# Designing a minibinder for thioredoxin domain-containing protein 17

A phenylalanine, with its broad aromatic ring, sat beside an isoleucine in a loop of the target, thioredoxin domain-containing protein 17 from Endopterygota. The binder was a helical minibinder of 70 residues.

Target sequence: MVIQHNVKGYEAFTKLVEELESNADGQPIHVLFSGGKDETGASWCPYCVKAEPVVHDALPKAPEKSHFIHVDVGERAYWKDLNCPFRKDPNTHLIFLPTLLRWKSPQRLDGERVSNKDLVEMIFEDED

Starting binder: DDDDDDDDEEEEEEFFREIMDENFYANYSLLKRYFRRETGKKKVTKKDIREFFRKEKEKMFAEFLEEMNQ

The two are predicted to dock like this:
Amino acid sequence: MVIQHNVKGYEAFTKLVEELESNADGQPIHVLFSGGKDETGASWCPYCVKAEPVVHDALPKAPEKSHFIHVDVGERAYWKDLNCPFRKDPNTHLIFLPTLLRWKSPQRLDGERVSNKDLVEMIFEDED
Amino acid sequence: DDDDDDDDEEEEEEFFREIMDENFYANYSLLKRYFRRETGKKKVTKKDIREFFRKEKEKMFAEFLEEMNQ
């Protein structure tokens, strides 16, 4: 059973992931970065909407007692700014939303590839 | 060496490499497994991986430019 977390914003994410790194006992951490909802309550990130159920349905493939973090990166304008911390941080280097990655590992999926069930299961099952 | 007198395509590739180099190349094992699955090839050569990688980079680069121009 994977342990699920939800955070919003860069600072909350970095605080949580640093805590988990200290306490995870070598368990993997997978992170899904998504856009949030706009002022009308609709998500501004349509690929995120498509990918989220695919990723959620794949969570049973994640290692037992591993961690999964769903990060709401915030509003569209914040995300499109090239100085957005999620884009500049060398540990995230985000180019697209959604992005599903294994924290501090090379494995990641971007954009529409996060809606590919087989790829999502592969990144959760990767033991390297 | 210096890339300033090459085609525009090499300038675009170099720009993309600066952004994607760590991410794309670091994903090598996942991309290799995906490549085998998508193509059905049992034995993957270095040439196969370079060609697959080039095509994926081109697609992702176009998506990146499209997002930045919106």

All structures and effects on binding described here were estimates from a structure prediction model, and none was measured. Each trial mutated the running best, which was replaced only when a variant came out ahead.

## The binder's two helices

Trial 1 introduced A26L+L30M+M60L, the first two in helix 1 and the third in helix 2. The starting design had no reliable placement on the target, so its residues had no assignable contacts. The variant came out behind in the prediction and was likewise unplaced, leaving no structural explanation.

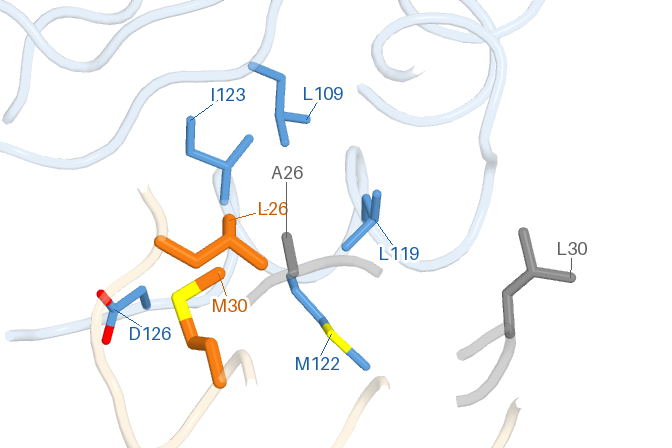
A26L and L30M near target L109, L119 and M122, with the binders overlaid, old side chains gray, new ones orange and target residues blue. These views use one predicted model apiece and draw its polar contacts as dashes; only those that persist from model to model count as bonds in the text.

Trial 2 replaced three glutamates across both helices with neutral residues, E22Y+E56T+E63N. Predicted affinity was lower. Without a dependable pose, the loss could not be traced to any one charge.

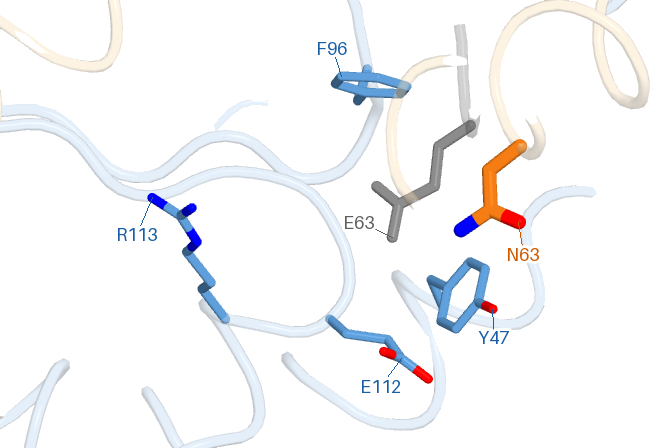
E63N with target Y47, F96, E112 and R113.

In trial 3, A26Q exchanged a methyl group in helix 1 for a longer, polar amide. The prediction was about level, and the binder's position remained uncertain.

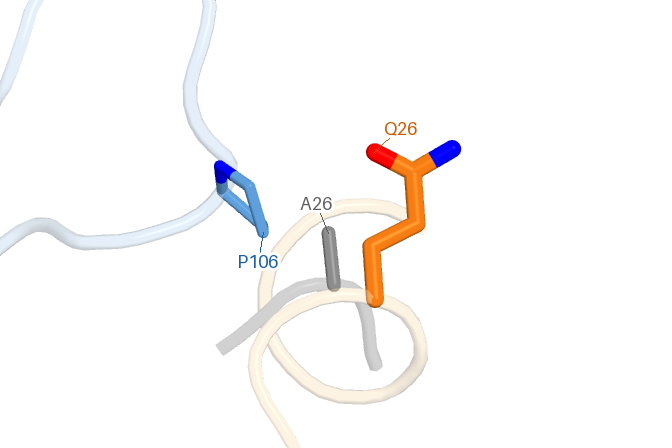
A26Q with target P106.

Trial 4, E22D, shortened a helix 1 side chain while keeping its charge. Predicted affinity hardly moved, and no clear binding mode emerged.

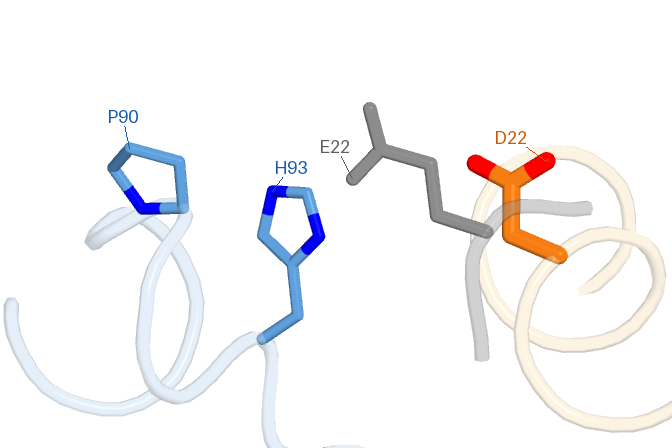
E22D with target P90 and H93.

Trial 5 combined E22L+R33L+M68I, making two charged helix 1 positions hydrophobic and putting a branched residue in helix 2. It came out behind in the prediction, with no trustworthy contacts to show why.

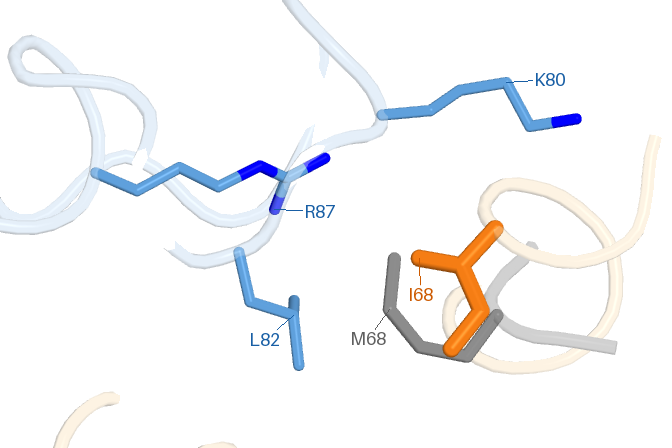
M68I with target K80, L82 and R87.

In trial 6, R33Y traded a positive charge in helix 1 for an aromatic ring. Predicted affinity stayed much the same, and the placement was still unresolved.

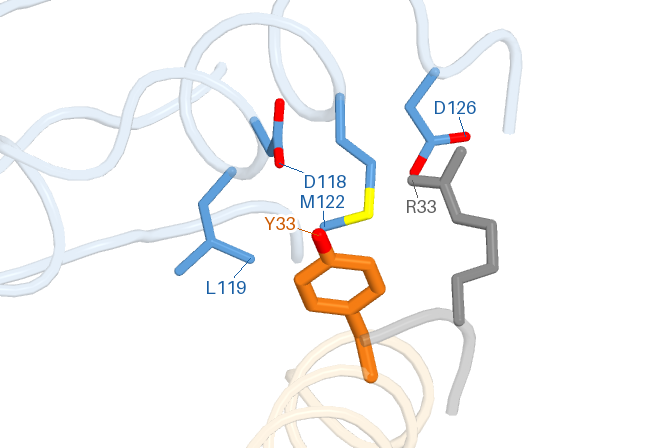
R33Y with target D118, L119, M122 and D126.

Trial 7, E22Q+N23W, neutralized an acid in helix 1 and set a bulky indole next to it. The variant roughly tied with the running best, again without a credible pose.

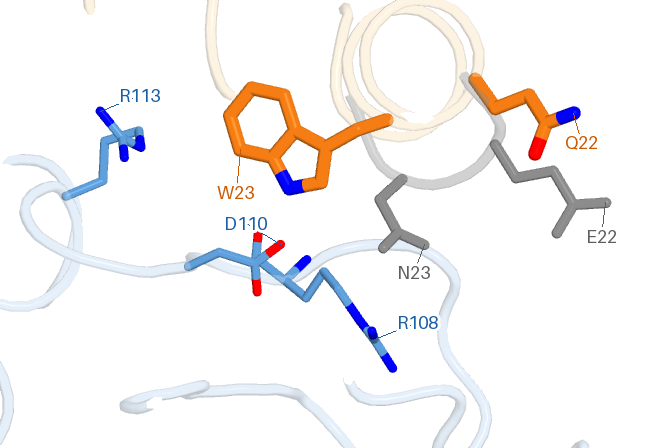
E22Q and N23W near target R108, D110 and R113, with the binders overlaid.

Trial 8 made Y34D+E67D+Q70E, placing acidic residues in helix 1, helix 2 and the terminal loop. Predicted affinity was essentially unchanged, and the binder's location stayed in doubt.

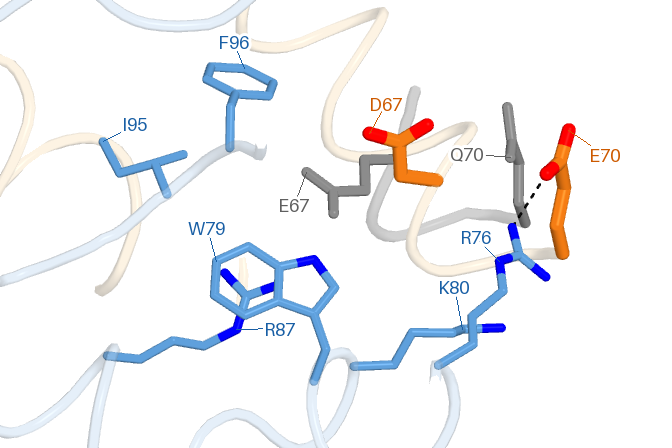
E67D and Q70E with target R76, W79, K80 and F96.

Trial 9 swapped a leucine and a tyrosine about a turn apart in helix 1, L31Y+Y34L; neither had a known partner. The variant came out ahead in the prediction and became the running best. The binder now had a defined pose, with its Y31 and L34 both resting against target L119. Covering that nonpolar side chain plausibly helped, although neither mutation was tested alone.

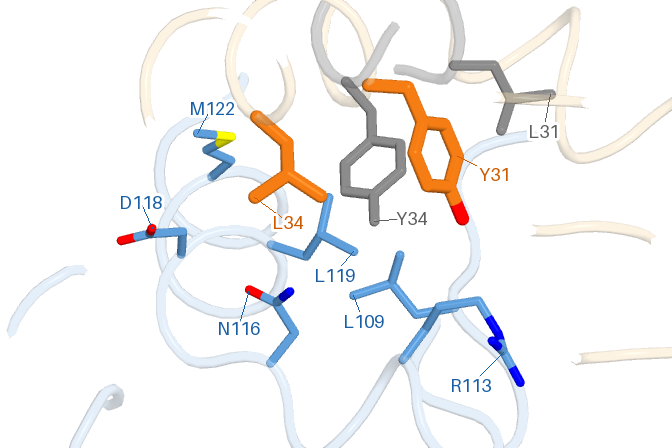
L31Y and Y34L with target R113, L119 and M122.

## The target's I95 loop and neighboring strand

Trial 10 added I19F+E56M. Binder I19 had lain against target I95, while binder E56 had formed a salt bridge with target R113. Predicted affinity was about the same. F19 still met I95 and M56 lay along R113, but binder F16 lost target I95 and binder E63 lost target F96. New nonpolar packing may have offset these losses and the missing charge pair.

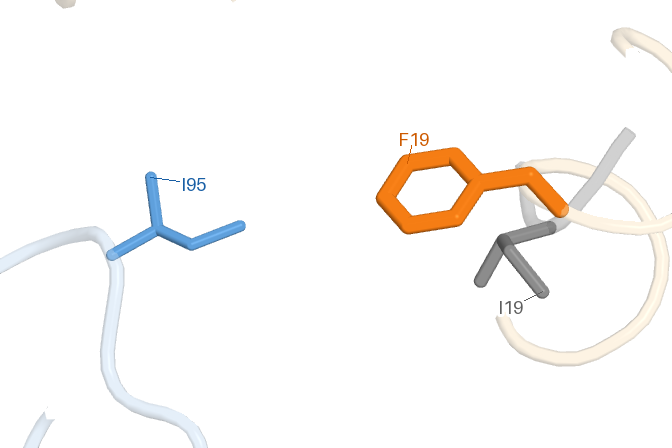
I19F near target I95, with the binders overlaid.

Trial 11 made N27K+E67D. Binder N27 had touched target Q107, and binder E67 had made a hydrogen bond to target W79 and a backbone hydrogen bond to target K80. Predicted affinity was higher, and both mutations were carried forward.

K27 had no stable partner, and D67 only grazed target K80 and F96. The binder had moved, however, bringing its E11 onto target L82 and its F15 onto target L82 and R87. Meanwhile, its A26, L30 and Y31 left target P106, M122 and L119, respectively. The gain probably came from this new seating, which would fit E67D having brought no evident benefit to the unplaced binder of trial 8.

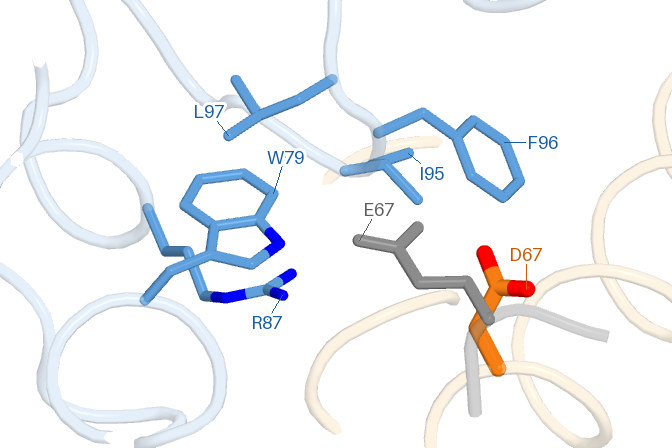
E67D with target W79, R87, I95 and F96.

Trial 12 tested I19F+K27N, where binder I19 had nestled against target H93 and I95 and binder K27 had lacked a lasting contact. The variant came out far behind in the prediction. F19 reached target I95, R108 and D110, and N27 hydrogen-bonded to the R108 backbone. The pose shifted, restoring some earlier contacts but pulling binder E11 and F15 off the target's L82 patch. Losing that patch may have outweighed the additions, though either mutation could have caused the move.

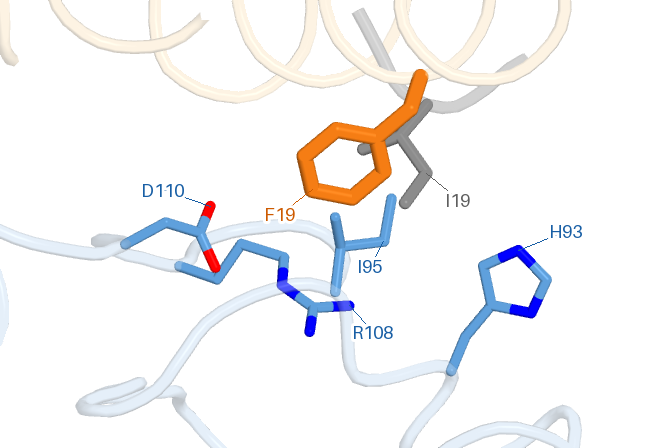
I19F near target H93, I95, R108 and D110, with the binders overlaid.

## The target's M122 and acidic tail

Trial 13 changed helix 1 with D7S+E12R+R33D. Binder D7 had no regular partner, and E12 only brushed target L82. Binder R33 had leaned on target M122, hydrogen-bonded to its backbone and to Q107, and formed a salt bridge with E127. The variant came out ahead in the prediction and became the running best.

S7 remained free, R12 still skimmed L82, and D33 kept only the packing against M122. Binder F64 replaced binder M68 against L82. These contacts did not readily explain the gain; reducing charge repulsion in the binder's very acidic N-terminal stretch was one possibility.

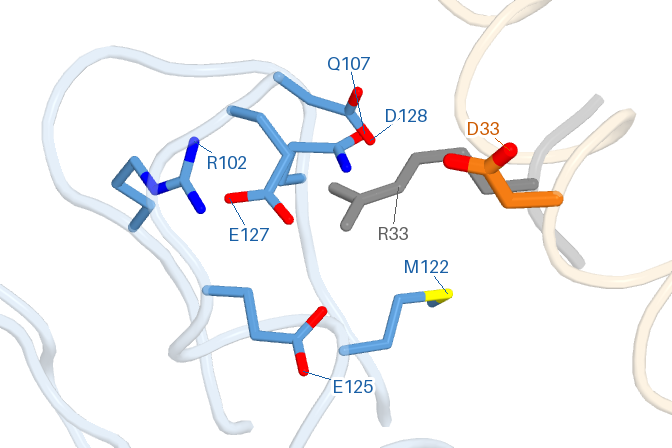
R33D with target Q107, M122, E125 and E127.

Trial 14 made the single mutation D33R, at an aspartate that had touched only target M122. Predicted affinity was higher, and the arginine was kept. It lay against target Q107, M122 and E127 and hydrogen-bonded to Q107 and the M122 backbone. Binder S29 also gained a hydrogen bond to Q107, and binder R37 a salt bridge with target E125. A long, positive hydrogen-bond donor apparently suited this acidic region once the binder was seated. By implication, D7S+E12R had carried trial 13 despite R33D.

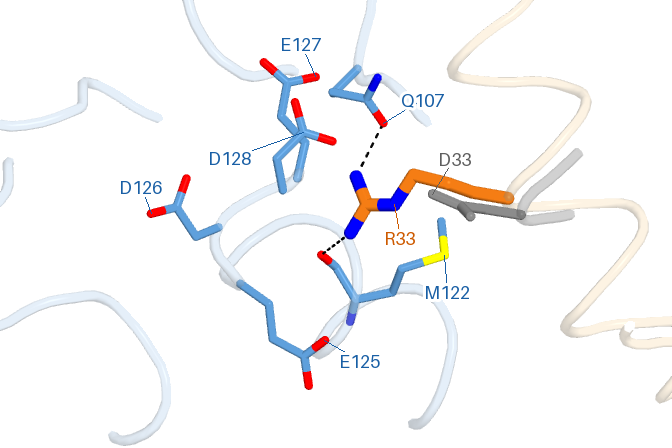
D33R with target Q107, M122, E125 and E127.

## The target surface from L82 to F96

Trial 15 introduced I19F+S29K. Binder I19 had contacted target H93 and I95, and binder S29 had hydrogen-bonded to target Q107. Predicted affinity was far lower, and the binder could no longer be placed reliably. Phenylalanine had seemed tolerated in trial 10, so its bulk may have mattered only in the later pose. Replacing the small serine with lysine could also have been responsible.

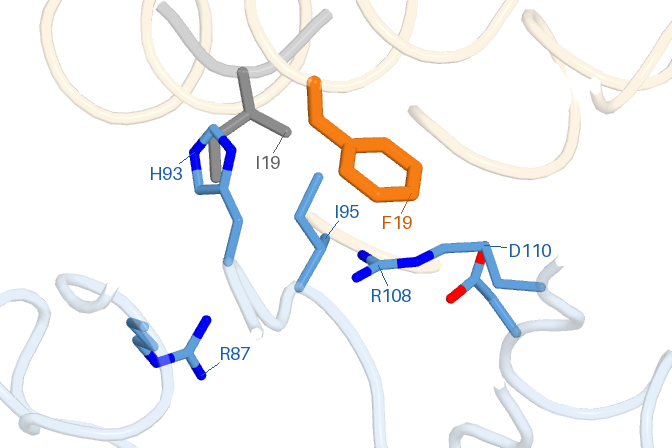
I19F with target R87, H93, I95 and R108.

Trial 16 combined M20I+K42S+F64I. Binder M20 had pressed against target I95, loop residue K42 had no consistent contact, and binder F64 had spanned target L82, I95 and F96. The design came out far behind in the prediction. I20 scarcely reached I95, S42 stayed free, and I64 retained only F96. The binder shifted, its K27 meeting target R108 and D110 while its E11 and F15 left the L82 patch. Isoleucine probably lacked methionine's reach or phenylalanine's breadth, but the effects were not separated.

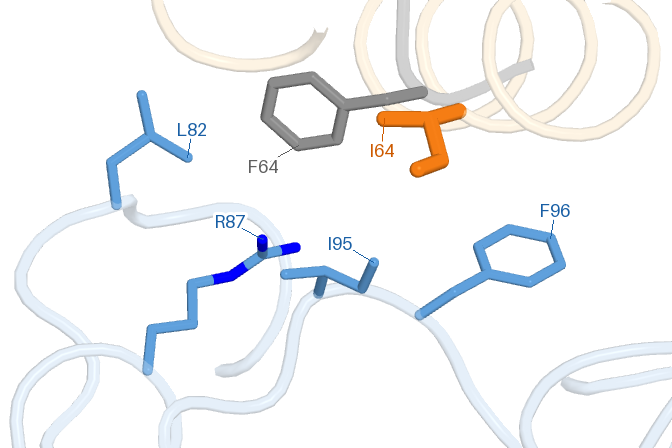
F64I with target L82, R87, I95 and F96.

Trial 17 made R12D+I19N, where binder R12 had lightly touched target L82 and binder I19 had sat against target H93 and I95. Predicted affinity was much lower. N19 kept both neighbors and hydrogen-bonded to H93, but binder S29 and R33 lost their hydrogen bonds to the target, despite some new packing elsewhere. A polar amide may have been a poor partner for I95, and the added negative charge at position 12 may also have hurt.

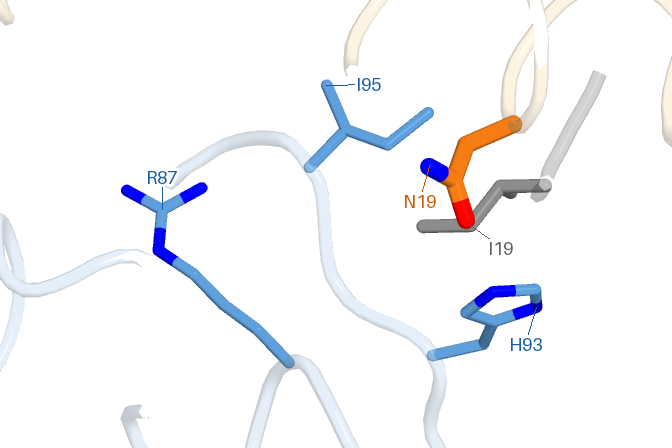
I19N with target R87, H93 and I95.

## The whole interface

The overall best was the design from trial 14, carrying D7S+E12R+N27K+L31Y+Y34L+E67D. It came out far ahead of the start in the prediction, with a confidently modelled interface.

Final binder: DDDDDDSDEEEREEFFREIMDENFYAKYSLYKRLFRRETGKKKVTKKDIREFFRKEKEKMFAEFLEDMNQ

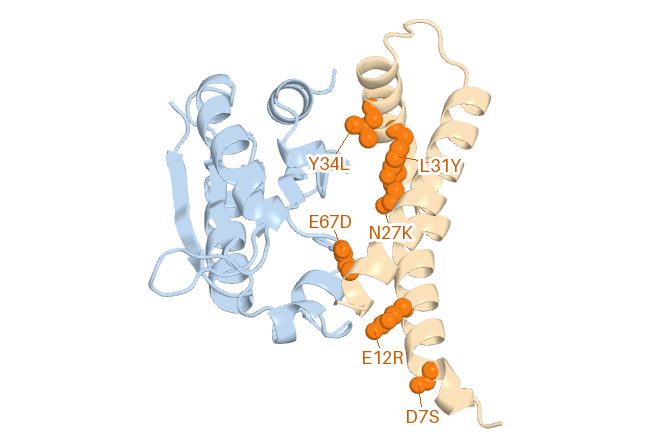
The final complex, with the target pale blue, the binder pale orange and side chains that differ from the start as orange spheres.

The predictions favored hydrophobic cover for the target's L82, I95 and F96, supplied by aromatic binder residues F15, F16 and F64 alongside I19, M20 and M60. They also favored a design with leucine at binder position 34, against target L119. Around these patches, complementary polar groups were preferred. The best-supported was binder R33, at target Q107 and M122. Binder S29 met Q107, R37 paired with target E125, and E38 and E56 paired with target R113. A less acidic binder N terminus was favored too.

The predictions argued against aspartate at binder position 33. Less certainly, because the mutations came in groups, they disfavored bulkier or polar replacements for I19, lysine at 29, and isoleucine at 20 or 64. New contacts did not rescue variants that gave up the target's L82 patch or the hydrogen bonds near its acidic tail.